Mutating an antibody Fv against a ribonuclease H-like protein

The target is a 14.7 kDa bacterial ribonuclease H-like protein. The site spans several strands and their neighboring helices, and it mixes hydrophobic patches with acidic side chains.

Target sequence: MERLKVYVDGASRGNPGDAGIGIVMLDENGNVVKEMSDYIGQTTNNIAEYTALIIALKEALEMGCEEIEVFSDSELMVKQINGQYQIKNEGIKRLYSQVVQLMKEFRSFSINHVRREYNKRADELANEGIDMALGDEEVIDI

Starting Fv sequences: VH: QVQLQESGPGLVKPSETLSLTCTVSGFSVEHSVLHWVRQAPGKGLEWLGVIFNARLTLYNTPFTSRLTISVDTSKNQFSLKLSSVTAADTAVYYCARQAIGGRFHWGQGTLVTVSS VL: EIVLTQSPDFQSVTPKEKVTITCRASQSVGSSLHWYQQKPDQSPKLLIKHAKTLVSGIPSRFSGSGSGTDFTLTINSLEAEDAATYYCQQGIDGIPTFGQGTKLEIK

Structure prediction before any mutation:
């Protein structure tokens, strides 16, 4: 897909807590072409948001995306990536550096804040990622 | 059900690249949080790095210039390469899968000796 | 980085005694702290998950307590087979860390 709209969300149960990622990719016509849902370990909300973004960008590049428009309900992350906020956290700095390198691989990149009610599916997928890991532990421990 | 097994050469010459493969069963490397950890003889556990969902790697700071973690999803394997090894890299190397709460399911471990 | 400091580094103990090993975290890890037993030439074996939960198949003489920054592993009546090195591990960020280990030997 040459052009994608991508919704990302990172969720954690506690801050820090068990965390998941949710990603929804839409084509130009608004059709869902991919959804991703995974557990990413225990971390903070902010690290989970960046992790979801990085995984989404890498997947989009693998799909042949050249022009990407990202939507996130993390106002902090959006402002940090758009150069409006300074990043002081060392963990976030390492992830931010990866985002910057990935952005250079697209012909066009934008990231915009959306309200939570417009990011519901990505949020659901992030929570499903956590729930899958909880189910896996129950099976393994039995 | 969940199993991890390290494989690779047990002896590596100084300045060469240490290369290990972790073969897994009971889960998909594409949807997992996977780690490499090592333990030098008589020493504690040292975390080397992680790969998230076959896409995102993070390395322990001392290793960022020498370490590569990669995934082969078609073989359901992930690998470690550590370049420019010295005797200080002699250790038992473990692959591990991270479970809920950040606890590990460990492989058996494989000893790699760096010697002339 | 979250540093885990175990105490003691080493202890020589008599069978049937109660043994207490502590783990202190440099910042809160909530209940995301796990205890492993490692015998020579073996991989670490999970004993206690989530600070307090005994893993299935582990003898009931093992117990864990604590939350936040201060954690304790207790062996209530030491057996000879418990001679091993014990590690705590935190799992609350993407960079896990381990305590330096506590080695238990039998007198």
């Amino acid at each position: 897909m040459e052009r994608l709209k991508v919704y990302v969300d990172g969720a954690s149960r506690g801050n820090p807590g068990d965390a998941g990622i949710g990603i929804v990719m839409l084509d130009e016509n608004g059709n869902v072409v991919k959804e991703m849902s995974d557990y990413i370990g225990q971390t903070t909300n902010n690290i989970a948001e960046y992790t979801a973004l990085i995984i989404a960008l890498k997947e989009a590049l693998e799909m042949g995306c050249e022009e990407i428009e990202v939507f996130s309900d993390s106002e902090l992350m959006v402002k940090q990536i758009n150069g409006q906020y300074q990043i002081k956290n060392e963990g976030i700095k390492r992830l931010y550096s990866q985002v910057v390198q990935l952005m250079k691989e697209f012909r066009s990149f934008s990231i915009n804040h959306v309200r939570r009610e417009y990011n519901k599916r990505a949020d659901e997928l992030a929570n499903e990622g956590i729930d899958m890991a909880l189910g896996d532990e129950e099976v393994i421990d039995i | 059900q969940v199993q991890l097994q390290e494989s690779g050469p047990g002896l590596v010459k100084p300045s060469e690249t240490l290369s290990l493969t972790c073969t897994v069963s009971g889960f998909s490397v594409e949807h997992s949080v996977l780690h490499w950890v090592r333990q030098a003889p008589g020493k504690g556990l040292e975390w080397l790095g992680v790969i998230f969902n076959a896409r995102l790697t993070l390395y322990n700071t001392p290793f960022t210039s020498r370490l590569t973690i990669s995934v082969d999803t078609s073989k359901n394997q992930f690998s470690l390469k550590l370049s420019s090894v010295t005797a200080a890299d002699t250790a038992v190397y473990y692959c591990a899968r991270q479970a809920i709460g950040g606890r590990f399911h460990w492989g058996q471990g494989t000893l790699v000796t760096v010697s002339s | 980085e979250i540093v885990l400091t175990q105490s003691p580094d080493f202890q020589s103990v008599t069978p049937k005694e109660k043994v207490t090993i502590t783990c202190r975290a440099s910042q809160s890890v909530g209940s995301s702290l796990h205890w492993y037993q490692q015998k020579p030439d073996q991989s670490p074996k999970l004993l206690i998950k989530h600070a307090k939960t005994l893993v299935s198949g582990i003898p009931s003489r093992f117990s864990g307590s604590g939350s936040g920054t201060d954690f304790t592993l207790t062996i209530n009546s030491l057996e000879a087979e418990d001679a091993a090195t014990y590690y705590c591990q935190q799992g609350i960020d993407g960079i896990p860390t381990f305590g330096q280990g506590t080695k238990l030997e039998i007198k």

Residues are numbered sequentially along each chain rather than by an antibody convention. Antibody residues are labeled heavy or light, and all others belong to the target. Every structure here is a computational prediction, and every outcome comes from evaluating its interface rather than from measurement. Each variant is built on the best design so far, called the baseline, and compared with it.

1. The first variant is heavy Ile100Pro in CDR-H3, where the isoleucine rests against target Asp18, Tyr39, Ala133, Leu134 and Glu137. It ranks about level with the starting design, which remains the baseline. Proline keeps these contacts except the one with Asp18, and light Lys49 loses its salt bridge to Glu137. The compact ring apparently covers enough of this surface to stand in for isoleucine.

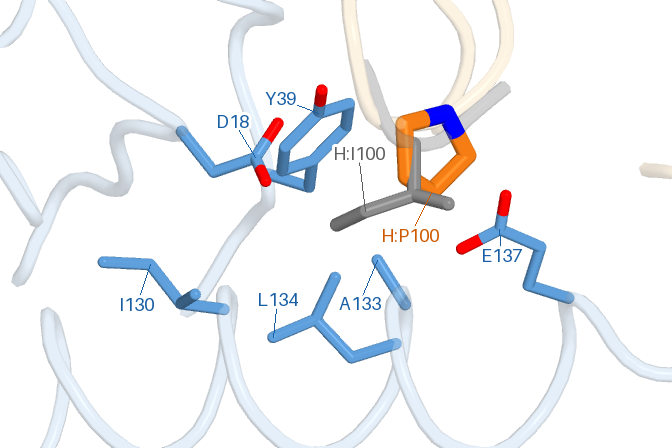
Heavy Ile100Pro near target Asp18, Tyr39, Ala133, Leu134 and Glu137, with the old side chain in gray, the new one in orange and target residues in blue. These views use one predicted model apiece and draw its polar contacts as dashes; the text follows the consensus of the predictions, so the two can differ.

2. Heavy Phe52Leu replaces a CDR-H2 ring that lies against target Ile40. The mutation is predicted to boost binding, and this variant becomes the baseline. Leucine only grazes Ile40 and Thr51, but heavy Val33 now reaches Tyr39 and heavy Leu56 reaches Leu95, while heavy His105 leaves Ile140. A smaller side chain may let its neighbors settle more closely against the target.

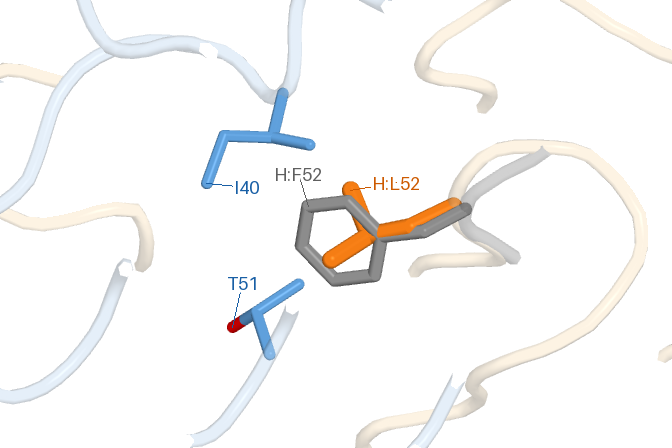
Heavy Phe52Leu beside target Ile40 and Thr51.

3. Heavy Arg103Pro changes a CDR-H3 arginine that forms salt bridges with target Glu137 and Asp141. The variant ranks far lower and is dropped. Proline makes no lasting contact with the target, and gains elsewhere, including a salt bridge from heavy Arg97 to Glu137, do not compensate. This acidic helix probably favors a long, positively charged partner here, although proline may also distort the loop.

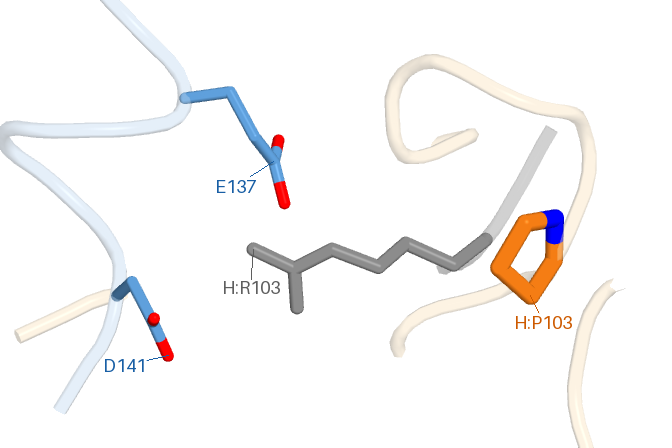
Heavy Arg103Pro with target Glu137 and Asp141.

4. This variant combines heavy Asn53Tyr with light Ile92Ser. The asparagine touches target Asp38 and hydrogen-bonds to the backbone of Tyr39, while the CDR-L3 isoleucine lies against Pro16 and Gln42 and makes backbone hydrogen bonds to Gln42 and Thr43. By the score the pair is greatly inferior, so neither mutation is kept. Tyrosine meets Met36, Asp38 and Ile55 but lacks the bond to Tyr39, and serine merely brushes the isoleucine's former partners. Either loss could be responsible.

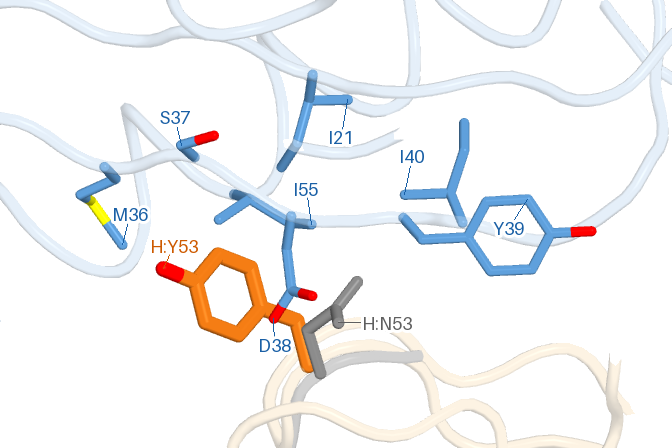
Heavy Asn53Tyr among target Met36, Asp38, Tyr39 and Ile55.

5. Heavy Arg55Ile and heavy Leu56Tyr alter adjacent CDR-H2 residues. The arginine forms a salt bridge with target Glu59, touches Ile55, bonds through its backbone to Lys58 and sits near the like charge of Lys34. The leucine contacts Thr51, Ile54 and Leu95. Together the mutations are predicted to diminish binding sharply, and the baseline stands. The complex has no reliably predicted arrangement, so contacts cannot explain the result. Loss of the charge and crowding by tyrosine are both possibilities.

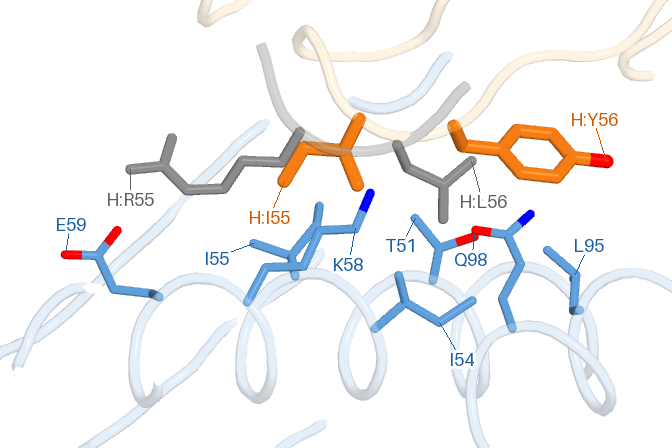
Heavy Arg55Ile and heavy Leu56Tyr with target Thr51, Ile54, Ile55, Lys58, Glu59 and Leu95.

6. Heavy Arg55Tyr is paired with heavy Arg97Tyr. The first arginine is the partner of target Glu59, and the second, in CDR-H3, only skims Asp136 and Ile140. This variant ranks much lower and is set aside. Heavy Tyr55 lies against Met36, Ile55 and Lys58 and hydrogen-bonds to Glu59, while heavy Tyr97 rests on Ile140. A neutral hydrogen bond may be a poor replacement for the salt bridge, but the effects of the two mutations cannot be separated.

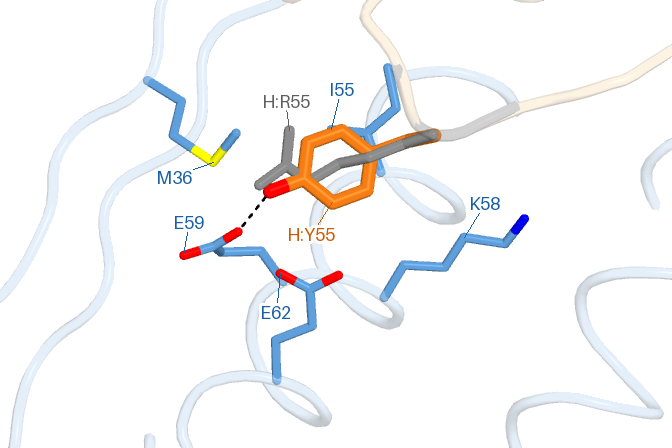
Heavy Arg55Tyr near target Met36, Ile55, Lys58 and Glu59.

7. Heavy Arg55Phe changes only the arginine that pairs with target Glu59. Predicted binding is again greatly diminished, and arginine stays. Phenylalanine preserves the contact with Ile55 and the backbone bond to Lys58, but the salt bridge disappears, as does the contact of heavy Val33 with Tyr39. All three replacements remove the positive charge, which suggests that attraction to Glu59 outweighs any repulsion from Lys34.

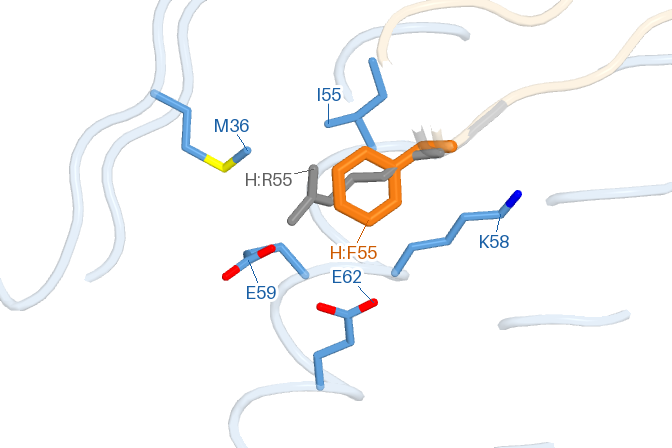
Heavy Arg55Phe near target Ile55, Lys58, Glu59 and Glu62.

8. Heavy Leu56Met is combined with heavy Ile100Pro. The leucine touches target Thr51, Ile54 and Leu95, and the isoleucine touches Asp18, Tyr39, Ala133, Leu134 and Glu137. The variant is superior by the score, and both mutations enter the baseline. Methionine trades Leu95 for Ile55, while proline retains Ala133, Leu134 and Glu137. Heavy His105 regains Ile140, although the backbone hydrogen bonds from heavy Thr57 to Gln98 and from heavy Ala99 to Tyr39 are lost. Since proline alone made little difference earlier, flexible methionine may fit this hydrophobic helix face better, but the gain can be assigned only to the pair.

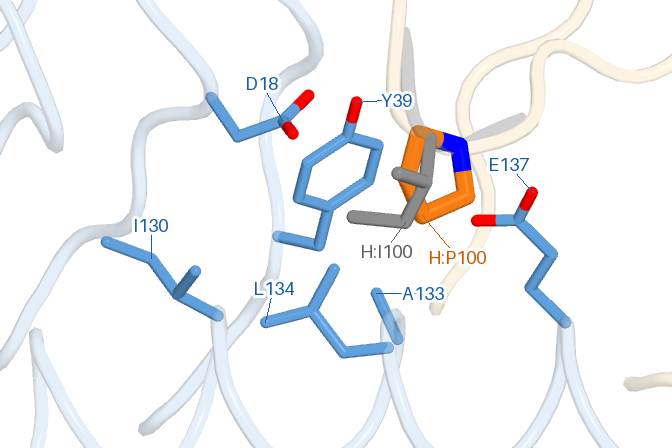
Heavy Ile100Pro in the double variant, with target Asp18, Tyr39, Ala133, Leu134 and Glu137.

9. Heavy Asn53Phe and heavy Thr57Val replace two polar CDR-H2 residues. The asparagine contacts target Asp38 and Ile55 and bonds to the Tyr39 backbone, whereas the threonine scarcely reaches Gln98. The result ranks far below the baseline and is not carried forward. Valine is as peripheral as threonine was. Phenylalanine spreads across Ile21, Asp38, Tyr39, Ile40 and Ile55, yet its ring cannot supply the hydrogen bond. Covering the strand's polar groups without giving them a partner may cost more than the added packing returns.

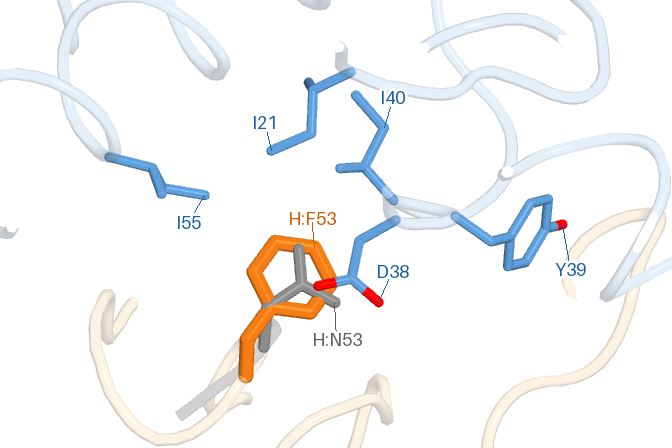
Heavy Asn53Phe among target Ile21, Asp38, Tyr39, Ile40 and Ile55.

10. Heavy Ala99Gly removes the methyl group of a CDR-H3 residue in slight contact with target Tyr39. Predicted binding is essentially unchanged, and the baseline keeps alanine. Glycine makes a backbone hydrogen bond to Tyr39, but heavy Arg103 loses its salt bridge to Glu137 and heavy His105 leaves Ile140. These changes plausibly cancel.

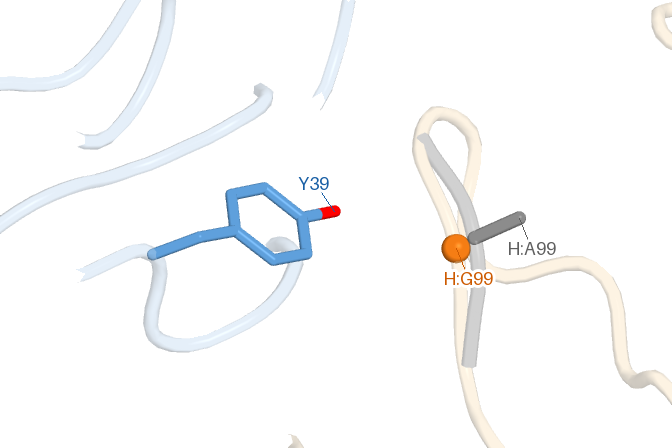
Heavy Ala99Gly beside target Tyr39.

11. Light Gly94Leu adds a side chain in CDR-L3, where the glycine backbone hydrogen-bonds to that of target Gln42. By the score the variant is neither superior nor inferior, so it is not adopted. Leucine lies against Thr43 and Ile47, and the backbone bond is gone. The new hydrophobic contact seems to be worth about as much as the bond it replaces.

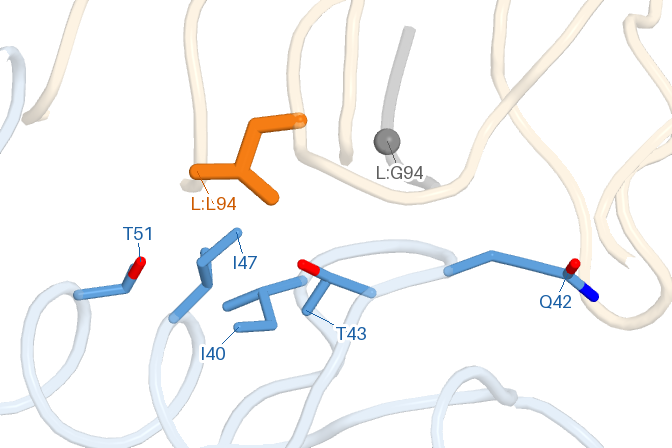
Light Gly94Leu near target Gln42, Thr43 and Ile47.

12. Heavy Leu52Gly removes a side chain that only brushes target Ile40, Thr51 and Ile55. The variant ranks far lower, and leucine is retained. Glycine has no stable contact with the target and the antibody shifts position, with heavy His31 no longer resting on Asp38 nor heavy Val33 on Tyr39. Despite its sparse contacts, leucine probably acts as a spacer or steadies the loop, which glycine would leave more flexible.

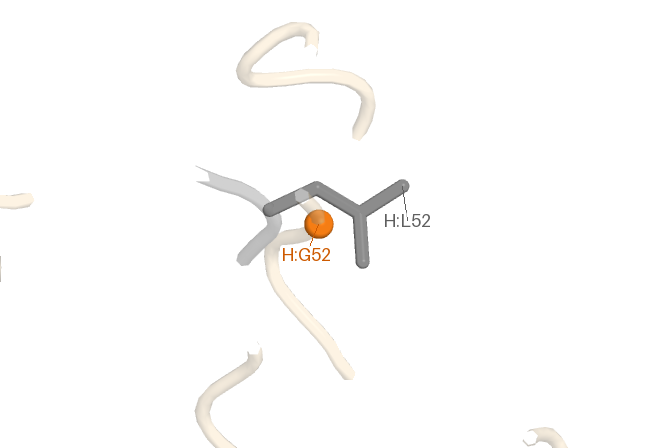
Heavy Leu52Gly, with the baseline antibody superimposed on the variant's pose.

13. Heavy Leu52Thr puts a small, branched side chain in the same place, at the edge of target Ile40, Thr51 and Ile55. The ranking hardly moves, and the baseline is unchanged. Threonine sits against Ile40, and heavy Asn53 switches its hydrogen bond from the Tyr39 backbone to Asp38. Taken with phenylalanine and glycine, this result suggests that moderate size matters more here than exact identity.

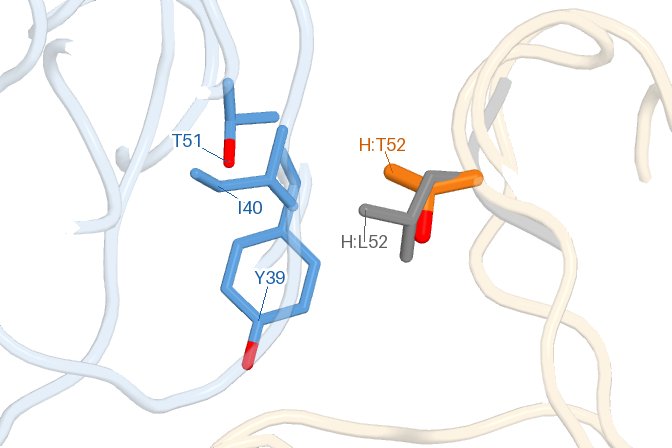
Heavy Leu52Thr with target Tyr39, Ile40 and Thr51.

14. Heavy Asn53Tyr now appears alone, replacing the residue that touches target Asp38 and Ile55 and bonds to the Tyr39 backbone. It is predicted to diminish binding greatly and is discarded. No dependable pose emerges from which to read new contacts. All three variants with an aromatic ring here fare poorly, consistent with a need for a small hydrogen-bonding residue beside the strand.

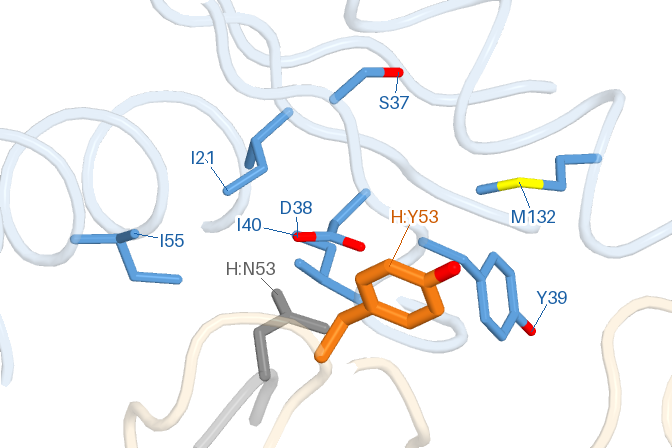
Heavy Asn53Tyr, with the variant superimposed on the baseline pose, near target Asp38, Tyr39, Ile40 and Ile55.

15. Heavy Gly102Ala in CDR-H3 accompanies light Asp93Phe in CDR-L3. The glycine grazes target Gln42, and the aspartate grazes Gln42 and Thr43. The variant ranks alongside the baseline and does not replace it. Alanine remains marginal, while phenylalanine settles against Thr44 and Ile47. Elsewhere, heavy Thr57 regains its bond to Gln98 and heavy Pro100 reaches Tyr39, but heavy His105 loses Ile140. The contacts do not explain why these additions bring no clear benefit.

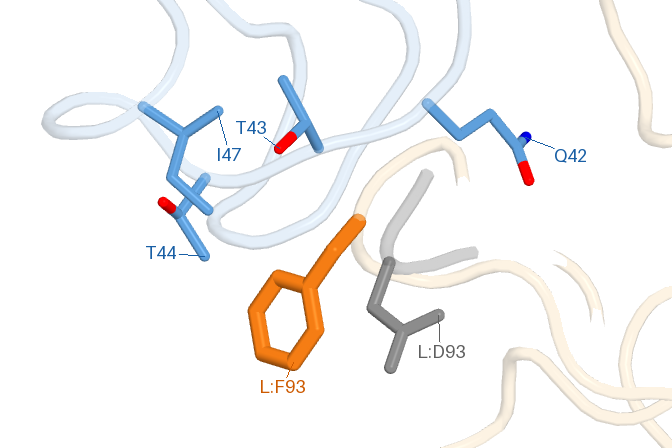
Light Asp93Phe near target Gln42, Thr43, Thr44 and Ile47.

The best design overall is variant 8, which carries heavy Phe52Leu, heavy Leu56Met and heavy Ile100Pro. It ranks far higher than the starting design, and its interface is predicted with confidence.

Final Fv sequences: VH: QVQLQESGPGLVKPSETLSLTCTVSGFSVEHSVLHWVRQAPGKGLEWLGVILNARMTLYNTPFTSRLTISVDTSKNQFSLKLSSVTAADTAVYYCARQAPGGRFHWGQGTLVTVSS VL: EIVLTQSPDFQSVTPKEKVTITCRASQSVGSSLHWYQQKPDQSPKLLIKHAKTLVSGIPSRFSGSGSGTDFTLTINSLEAEDAATYYCQQGIDGIPTFGQGTKLEIK

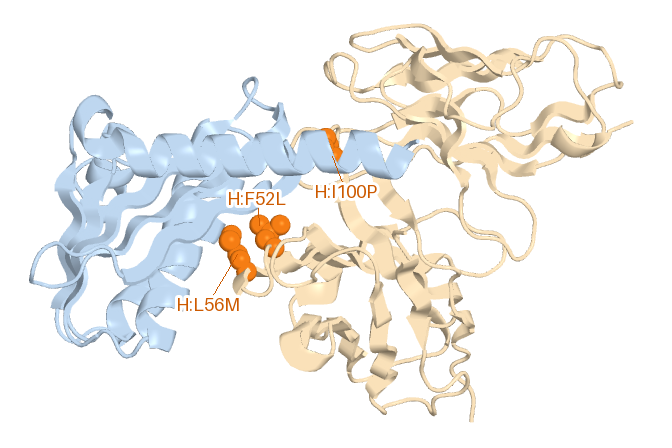
The whole final complex, with the target in pale blue, the antibody in pale orange and the side chains that differ from the start as orange spheres.

Against this target, the predictions favor positive charges facing the acidic helices: heavy Arg55 at Glu59, and heavy Arg103 at Glu137 and Asp141, with light Lys49 also pairing with Asp141. Beside Asp38 and Tyr39 they favor the small, polar heavy Asn53, next to a medium-sized leucine or threonine at heavy position 52. Nonpolar side chains suit the helix surfaces, with heavy Met56 on Thr51, Ile54 and Ile55, and heavy Pro100 on Ala133 and Leu134. The light chain contacts Pro16 and Gln42, but extra hydrophobic bulk at light positions 93 and 94 shows no predicted advantage. The changes the predictions disfavor are replacing heavy Arg55 or heavy Arg103 with an uncharged residue, placing an aromatic ring at heavy position 53, and removing the side chain at heavy position 52.